# Swapping side chains on a minibinder for a sigma-70 domain

On one helix of this target sits a glutamate that hydrogen-bonds to the backbone of our starting binder. Around it stretches a mostly helical surface of tyrosines, aliphatic side chains and charged groups. The target is a cyanobacterial protein containing an RNA polymerase sigma-70 region 1.2 domain, and the binder is a 68-residue miniprotein with three helices. All structures and binding effects here are computed, not measured in a lab.

Target sequence: MKKATVPSTDYVKTYLKEIGRVPRLTHEQEITYGKAVQRLVELENLRENLREDTDHPVDQEAWAAAANLTVKELTHHLRAGTAAKTKMVEANLRLVVSIAKKYLNRNIELLDLIQEGTIGLQRGVEKFDPLNNSPDRKAREIARKAIQALRFC

Starting binder: MHFLIRVLLAEVEVRRLAEEYPDDPGELEKAREILRYINRKIREFESGRLRPNAGEEVREFTDEVLFR

Co-folded model of the target and the binder:
Amino acid sequence: MKKATVPSTDYVKTYLKEIGRVPRLTHEQEITYGKAVQRLVELENLRENLREDTDHPVDQEAWAAAANLTVKELTHHLRAGTAAKTKMVEANLRLVVSIAKKYLNRNIELLDLIQEGTIGLQRGVEKFDPLNNSPDRKAREIARKAIQALRFC
Amino acid sequence: MHFLIRVLLAEVEVRRLAEEYPDDPGELEKAREILRYINRKIREFESGRLRPNAGEEVREFTDEVLFR
Repeated sequence: MKKATVPSTDYVKTYLKEIGRVPRLTHEQEITYGKAVQRLVELENLRENLREDTDHPVDQEAWAAAANLTVKELTHHLRAGTAAKTKMVEANLRLVVSIAKKYLNRNIELLDLIQEGTIGLQRGVEKFDPLNNSPDRKAREIARKAIQALRFC
Repeated sequence: MHFLIRVLLAEVEVRRLAEEYPDDPGELEKAREILRYINRKIREFESGRLRPNAGEEVREFTDEVLFR
């Protein structure tokens, strides 16, 4: 599968500038967004369980019924969850950039390293427990996921 | 604003589909559709033809495909 390509050093500088402008989340935002992401992950796991039980694609009516939701309620939670996940990932991209720069000196482009680290960050956000998390544990989990992703380059 | 970040996040979703569903033609087609879309948007960006809300369009399109 071919990757999308963002060319030139000018785009890299613009990209790093965008990342640098994203404000950090407050503690209350982390709790609120983390709960929305947990609900999204629960709904996605439910869809996957339904998919494993049939040979058919899971339509939204079946998914909503399994979740005891209307289709409108399902769509609301899916959209709120992905928006929250986006905010959490964006707010931590500086950490990914700092880790990716440590591996910059080979035949691997910086943006490719950032992409690998961002995959790890997203997995860390999906596993984040807002009710039982500390800043130190969150930072270590994000860094660990980013390092794991870069090891497979 | 944030267009390049949103392209990065869409590319992450494409990779997740390919890694989690390597033998599922329907999910792989979703990944290809998202990739074609963001490549077109990158070409619009390179030519100066990108609309002001393109970053939100990328996110919205990606979510629509993912939740099919």

That glutamate is target E18. Every swap below is in the binder, and each mutant is compared with the parent sequence, meaning the best design so far.

## 1. H2L and L4M

Claim: the H2L, L4M mutant is a better predicted binder than the parent sequence. Agree or disagree?

Result: Agree, it is predicted to bind better. In the first helix, L4 rests on target T14 and Y15. The longer, flexible methionine also reaches target Y11 and keeps the backbone hydrogen bond to E18. Loop position 2 only grazes the target with either residue, while binder F3 gains a backbone bond to E18. Fuller packing may explain the gain, though neither swap is tested alone. Both carry forward.

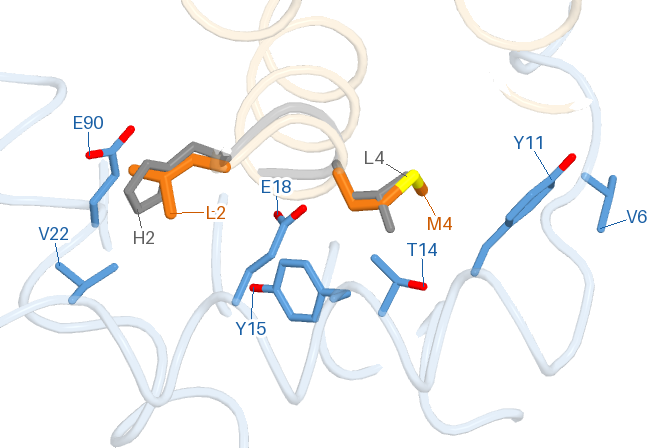
Binder swaps L4M and H2L near target Y11, T14, Y15 and E18, with old side chains gray, new ones orange and target residues blue. In every panel, a dashed line is a polar contact in that particular model; only those that persist from model to model count as bonds in the text.

## 2. F3H and Y21F

Do F3H and Y21F weaken or strengthen the modelled grip on the target?

Result: They weaken it greatly, leaving no reliable binding pose. In the parent sequence, F3 bonds to target E18 through its backbone, and loop residue Y21 lies against target E48 and hydrogen-bonds to it. Phenylalanine lacks tyrosine's hydroxyl, but either swap could be responsible.

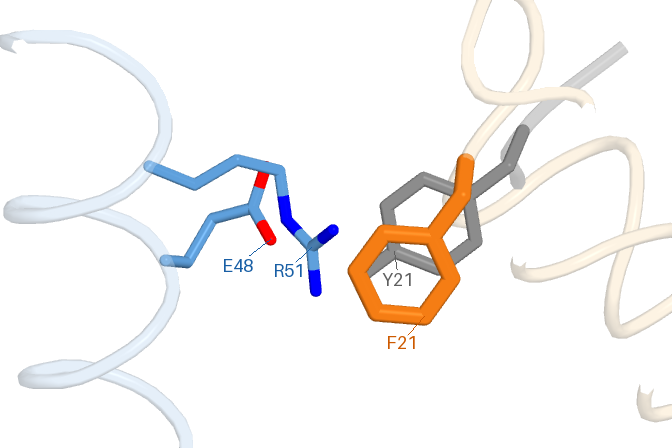
Y21F near target E48 and R51, with the mutant laid onto the earlier design's pose.

## 3. R59E

Is predicted binding better after R59E, or not?

Result: Not. It's far worse. In the third helix, R59 lies against target T86, which the shorter glutamate hardly reaches. Hydrogen bonds from binder E11, R16 and Y21 also disappear. Arginine's length or positive charge may help seat the whole binder.

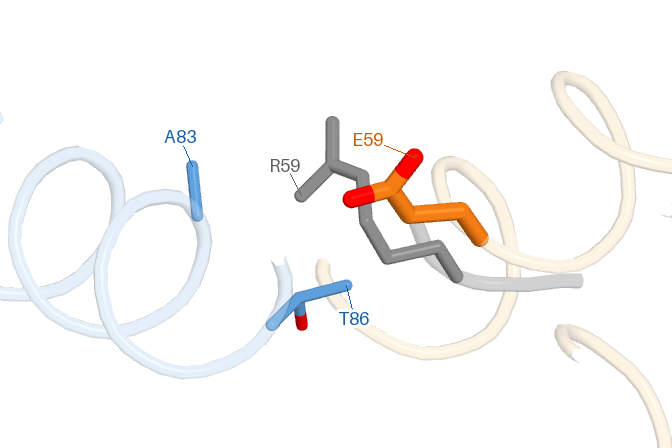
R59E beside target A83 and T86.

## 4. D63T and R68Y

Do D63T and R68Y reduce the binder's predicted affinity?

Result: Yes, it seems to decrease. Threonine at third-helix position 63 still touches target T82 but loses aspartate's hydrogen bond to it. At the chain's end, tyrosine rests on target Q60, and the backbone bond to target R47 is gone. Either lost bond could contribute.

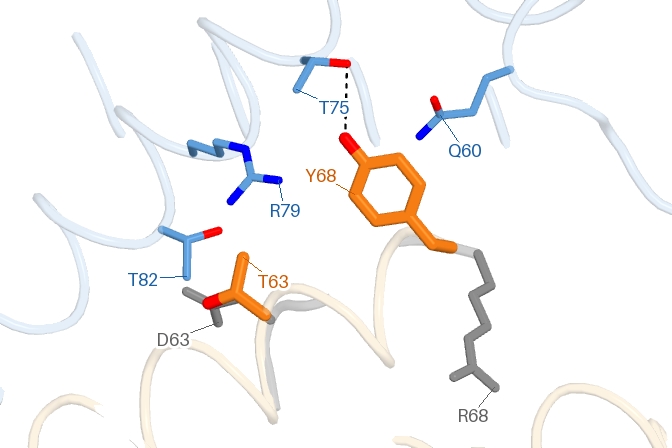
R68Y and D63T with target Q60, T75, R79 and T82.

## 5. F3W and L66Q

Claim: the F3W, L66Q mutant outperforms the parent sequence in predicted binding. Agree or disagree?

Result: Disagree; it is predicted to bind far worse, with no dependable pose. Third-helix L66 only brushes target R47, and F3 meets E18 through its backbone, so these contacts explain little. A bulkier ring or a lost leucine might disturb the binder's own fold.

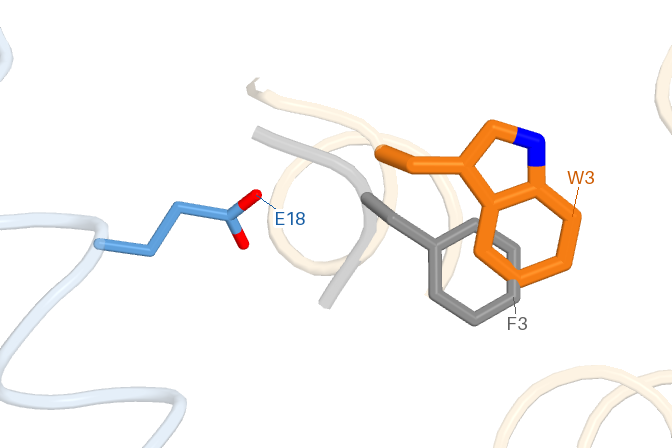
F3W beside target E18.

## 6. E27Q and F67Q

Do E27Q and F67Q loosen or tighten the computed grip?

Result: Neither, the computed grip is essentially unchanged. Second-helix E27 gives up its salt bridge to target R51. Third-helix F67 sits against target L40, L78 and T82, whereas glutamine only skims that pocket. The contacts don't explain why these losses are tolerated. The parent sequence stays.

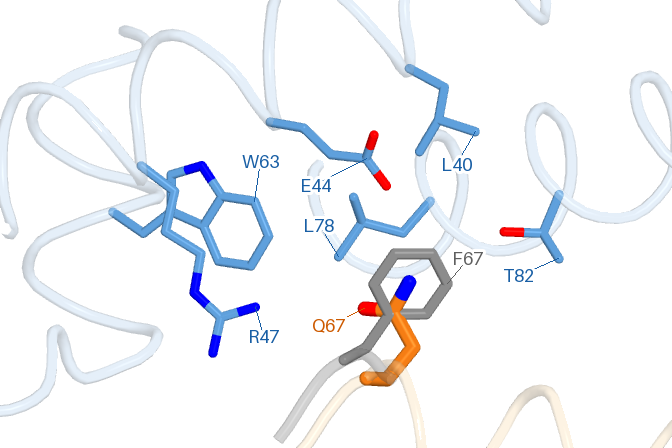
F67Q among target L40, E44, R47, W63, L78 and T82.

## 7. L8Y and L35A

Does predicted binding improve with L8Y and L35A, or not?

Result: Not. It's worse. First-helix L8 touches target Y15, Q115 and T118; tyrosine keeps Y15 but trades the others for L111. In the second helix, alanine loses L35's contact with target K2, K3 and A4. An awkward ring or the lost nonpolar surface could be the cause.

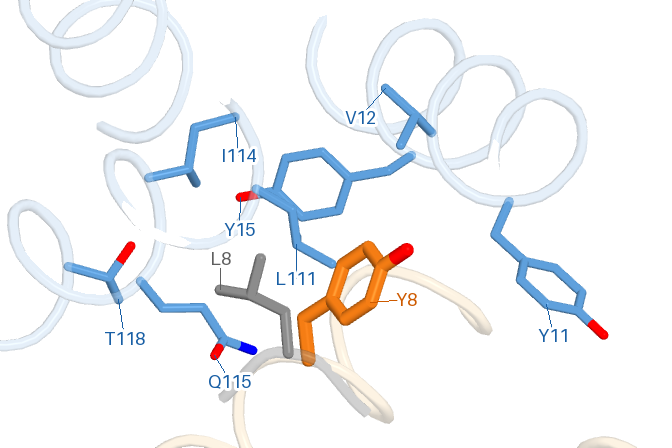
L8Y among target Y15, L111, Q115 and T118.

## 8. L2A and R59T

Do L2A and R59T lower the expected affinity?

Result: Yes, it seems to fall sharply. Alanine trims position 2's already faint contacts. Threonine at 59 has no lasting hold on target T86, and binder D63 loses its bond to target T82. The resemblance to R59E suggests that arginine matters here, although L2A may contribute.

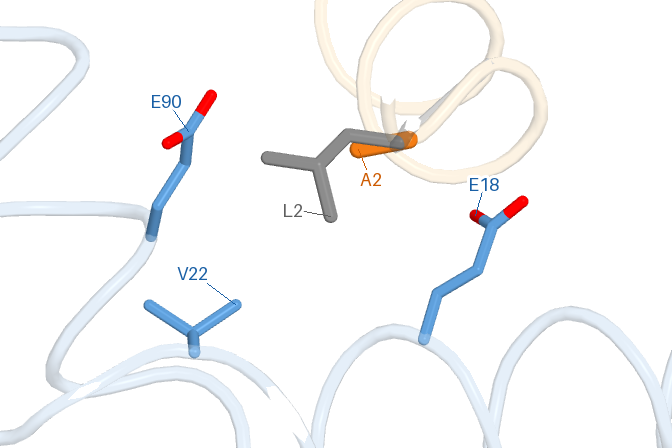
L2A near target E18, V22 and E90.

## 9. L2I and L9M

Claim: the L2I, L9M mutant is the better binder in the model. Agree or disagree?

Result: Disagree; it is modelled to bind worse. First-helix methionine settles against target T86, V89 and E90, which L9 only grazes. Meanwhile, I2 just brushes E18, and binder F67 loses contact with target L40. Closer packing at one spot need not improve the whole interface.

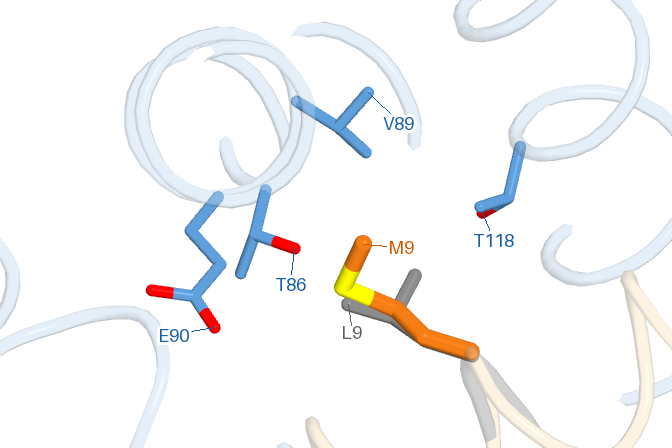
L9M beside target T86, V89, E90 and T118.

## 10. R16T

Does R16T weaken or strengthen the predicted grip?

Result: It weakens it. From the first helix, R16 forms a salt bridge with target E126 and a hydrogen bond with Q122. Short, neutral threonine makes neither. These bonds apparently outweigh any repulsion between arginine and the target's nearby K85 and R123.

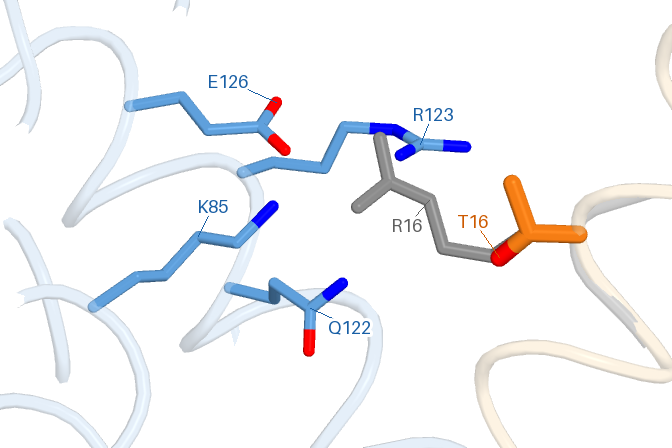
R16T with target K85, Q122, R123 and E126.

## 11. F3H and V12Y

Is computed binding better after F3H and V12Y, or not?

Result: Not. It's much worse, and the model cannot place the binder with confidence. First-helix V12 nestles against target T118 and I119, where tyrosine may be too large. However, every mutant that replaces F3 has lost its pose, so F3H is also a suspect.

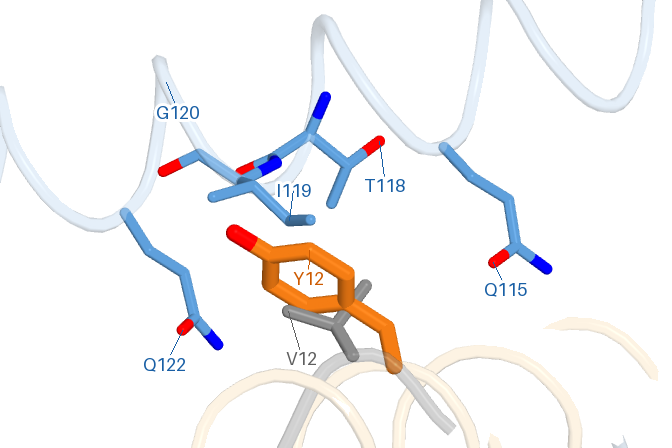
V12Y near target Q115, T118 and I119, with the mutant laid onto the earlier design's pose.

## 12. F67Y

Does F67Y reduce the predicted affinity for the target?

Result: No, it seems to increase. Tyrosine keeps phenylalanine's packing on target L40, L78 and T82 and extends it to E44 and W63. It also hydrogen-bonds to E44 and makes a backbone hydrogen bond with Q60. A ring tipped with a hydroxyl appears to suit a greasy pocket with an acidic edge. F67Y joins the parent sequence.

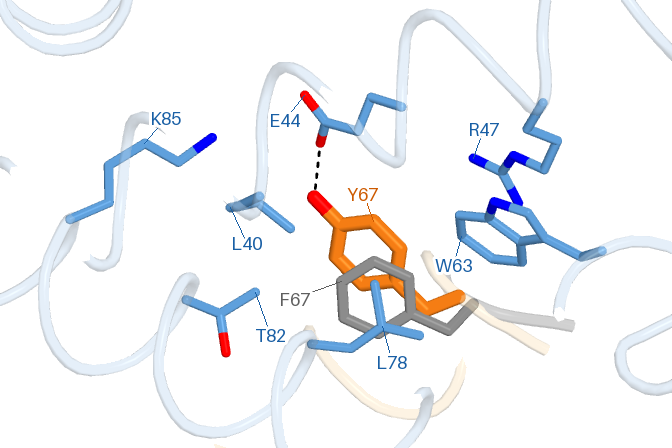
F67Y among target L40, E44, W63, L78 and T82.

## 13. K30L

Claim: the K30L mutant is predicted to bind better than the parent sequence. Agree or disagree?

Result: Disagree; the prediction is worse. Second-helix K30 sits near target R47, so removing its positive charge might look helpful. Leucine makes no lasting target contact, and the interface offers no clear explanation for the decline.

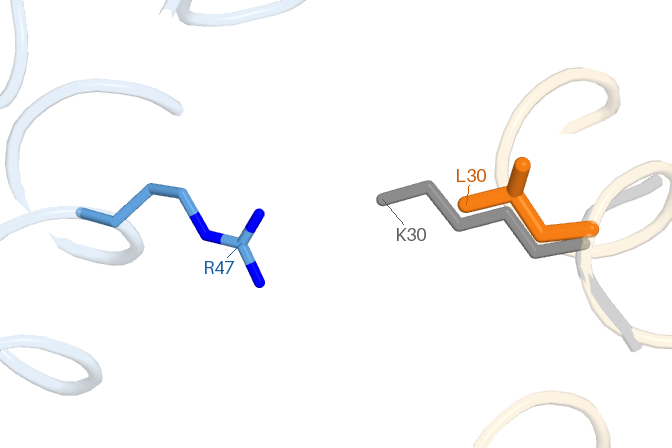
K30L near target R47.

## 14. I5Y and D63I

Do I5Y and D63I weaken or strengthen the modelled hold?

Result: They weaken it severely, and no trustworthy pose remains. First-helix I5 is tucked among target Y15, E18, I19, E90 and L93, where tyrosine may not fit. Isoleucine at 63 also cannot make aspartate's hydrogen bond to target T82. The two effects cannot be separated.

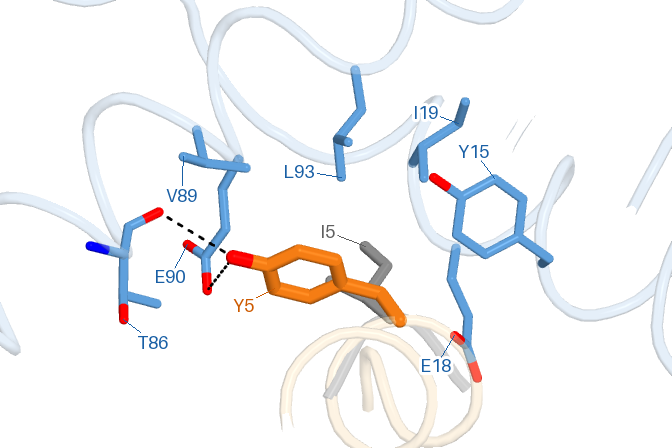
I5Y among target Y15, E18, I19, E90 and L93.

## 15. R16N and E19W

Is expected binding better with R16N and E19W, or not?

Result: Not. It's worse. Asparagine hydrogen-bonds to target Q122 and R123 but cannot replace the salt bridge to E126. Further along the helix, E19 only brushes R123, and tryptophan finds no steady partner. As with R16T, the missing salt bridge is a plausible cause, though E19W may share the blame.

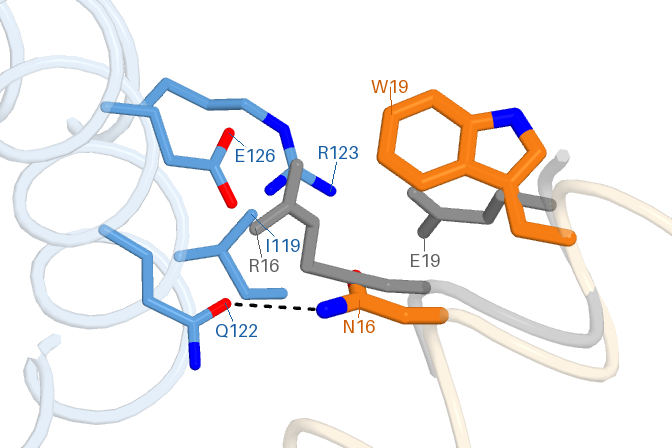
R16N and E19W with target I119, Q122, R123 and E126.

## 16. R6N

Does R6N reduce the computed affinity?

Result: Yes, it seems to drop. First-helix R6 forms a salt bridge with target E90, which the short, uncharged asparagine scarcely touches. Binder L2 and L66 gain contacts elsewhere, but these apparently do not compensate.

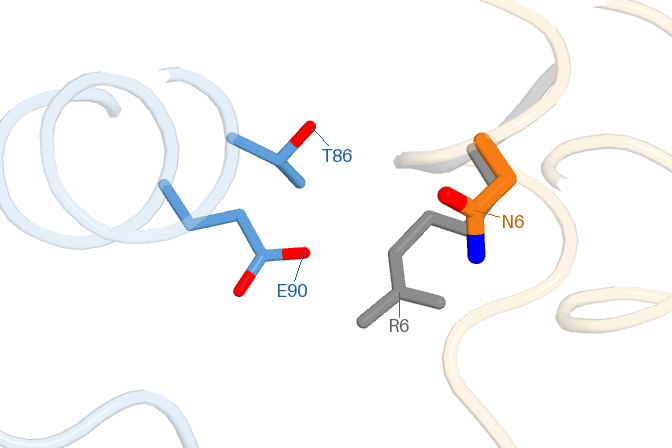
R6N beside target T86 and E90.

## 17. E11R and Y67A

Claim: the E11R, Y67A mutant beats the parent sequence on predicted binding. Agree or disagree?

Result: Disagree; it is expected to bind worse. First-helix position 11 only grazes target Q115 with either charge. Alanine at 67 gives up all of tyrosine's packing and hydrogen bonds, making it the likelier cause, although it is not tested alone.

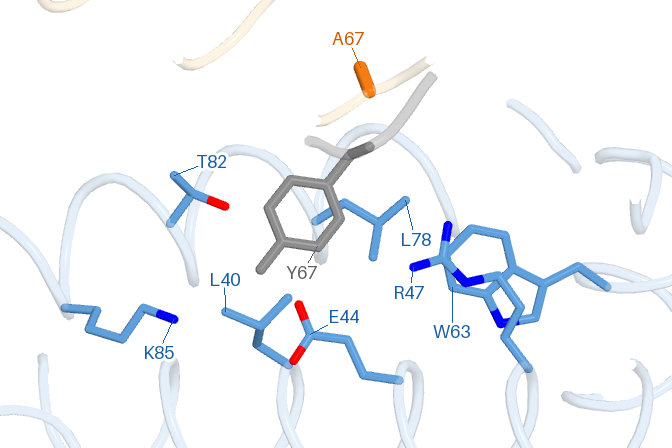
Y67A among target L40, E44, W63, L78 and T82.

## 18. L8V

Does L8V weaken or strengthen the predicted grip?

Result: Neither, it stays about the same. Valine keeps the contact with target Y15 but loses L111. Binder V12 and R15 pick up contacts with target Q115, perhaps making up the difference. The parent sequence keeps its leucine.

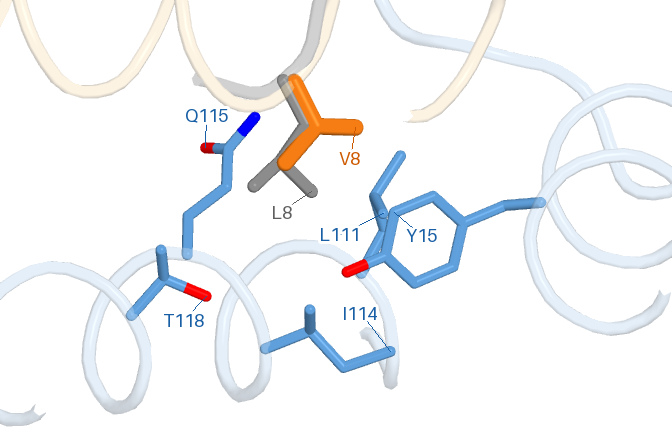
L8V among target Y15, L111, I114, Q115 and T118.

## What this target wants

The best design carries H2L, L4M and F67Y, and is predicted to bind far better than the starting binder, with a confidently modelled interface.

Final binder: MLFMIRVLLAEVEVRRLAEEYPDDPGELEKAREILRYINRKIREFESGRLRPNAGEEVREFTDEVLYR

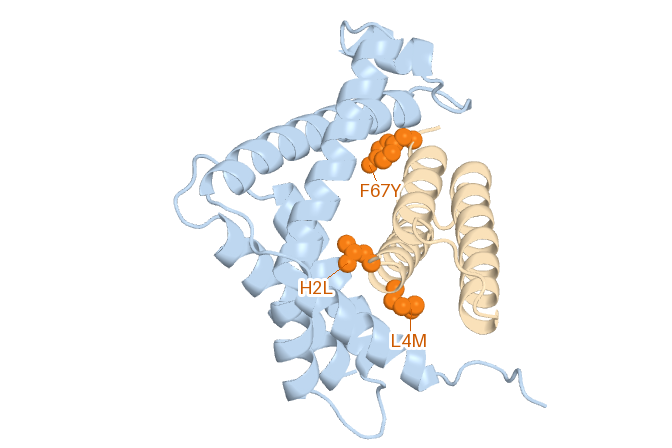
The final complex, with the target pale blue, the binder pale orange and side chains that differ from the start as orange spheres.

The predictions favor a first helix whose backbone at positions 3 to 5 bonds to target E18, with nonpolar side chains fitted closely around it. Binder M4, introduced together with L2, covers target Y11, T14 and Y15. I5 sits by target I19 and L93, and V12 meets target T118 and I119. Position 8 accepts leucine or valine.

They also favor arginine at binder positions 6 and 16, paired with target E90 and E126, and at 59, against target T86. Tyrosine is preferred at 67, where it packs into the target's L40, W63 and L78 pocket and bonds to E44. Binder Y21 and D63, bonded to target E48 and T82, look worth keeping, though neither is changed alone.

The predictions argue against shortening those arginines, or trading K30 for leucine just to remove a like-charge neighbor. Replacing F3 and putting tyrosine at 5, 8 or 12 also look risky, but that evidence comes entirely from paired swaps.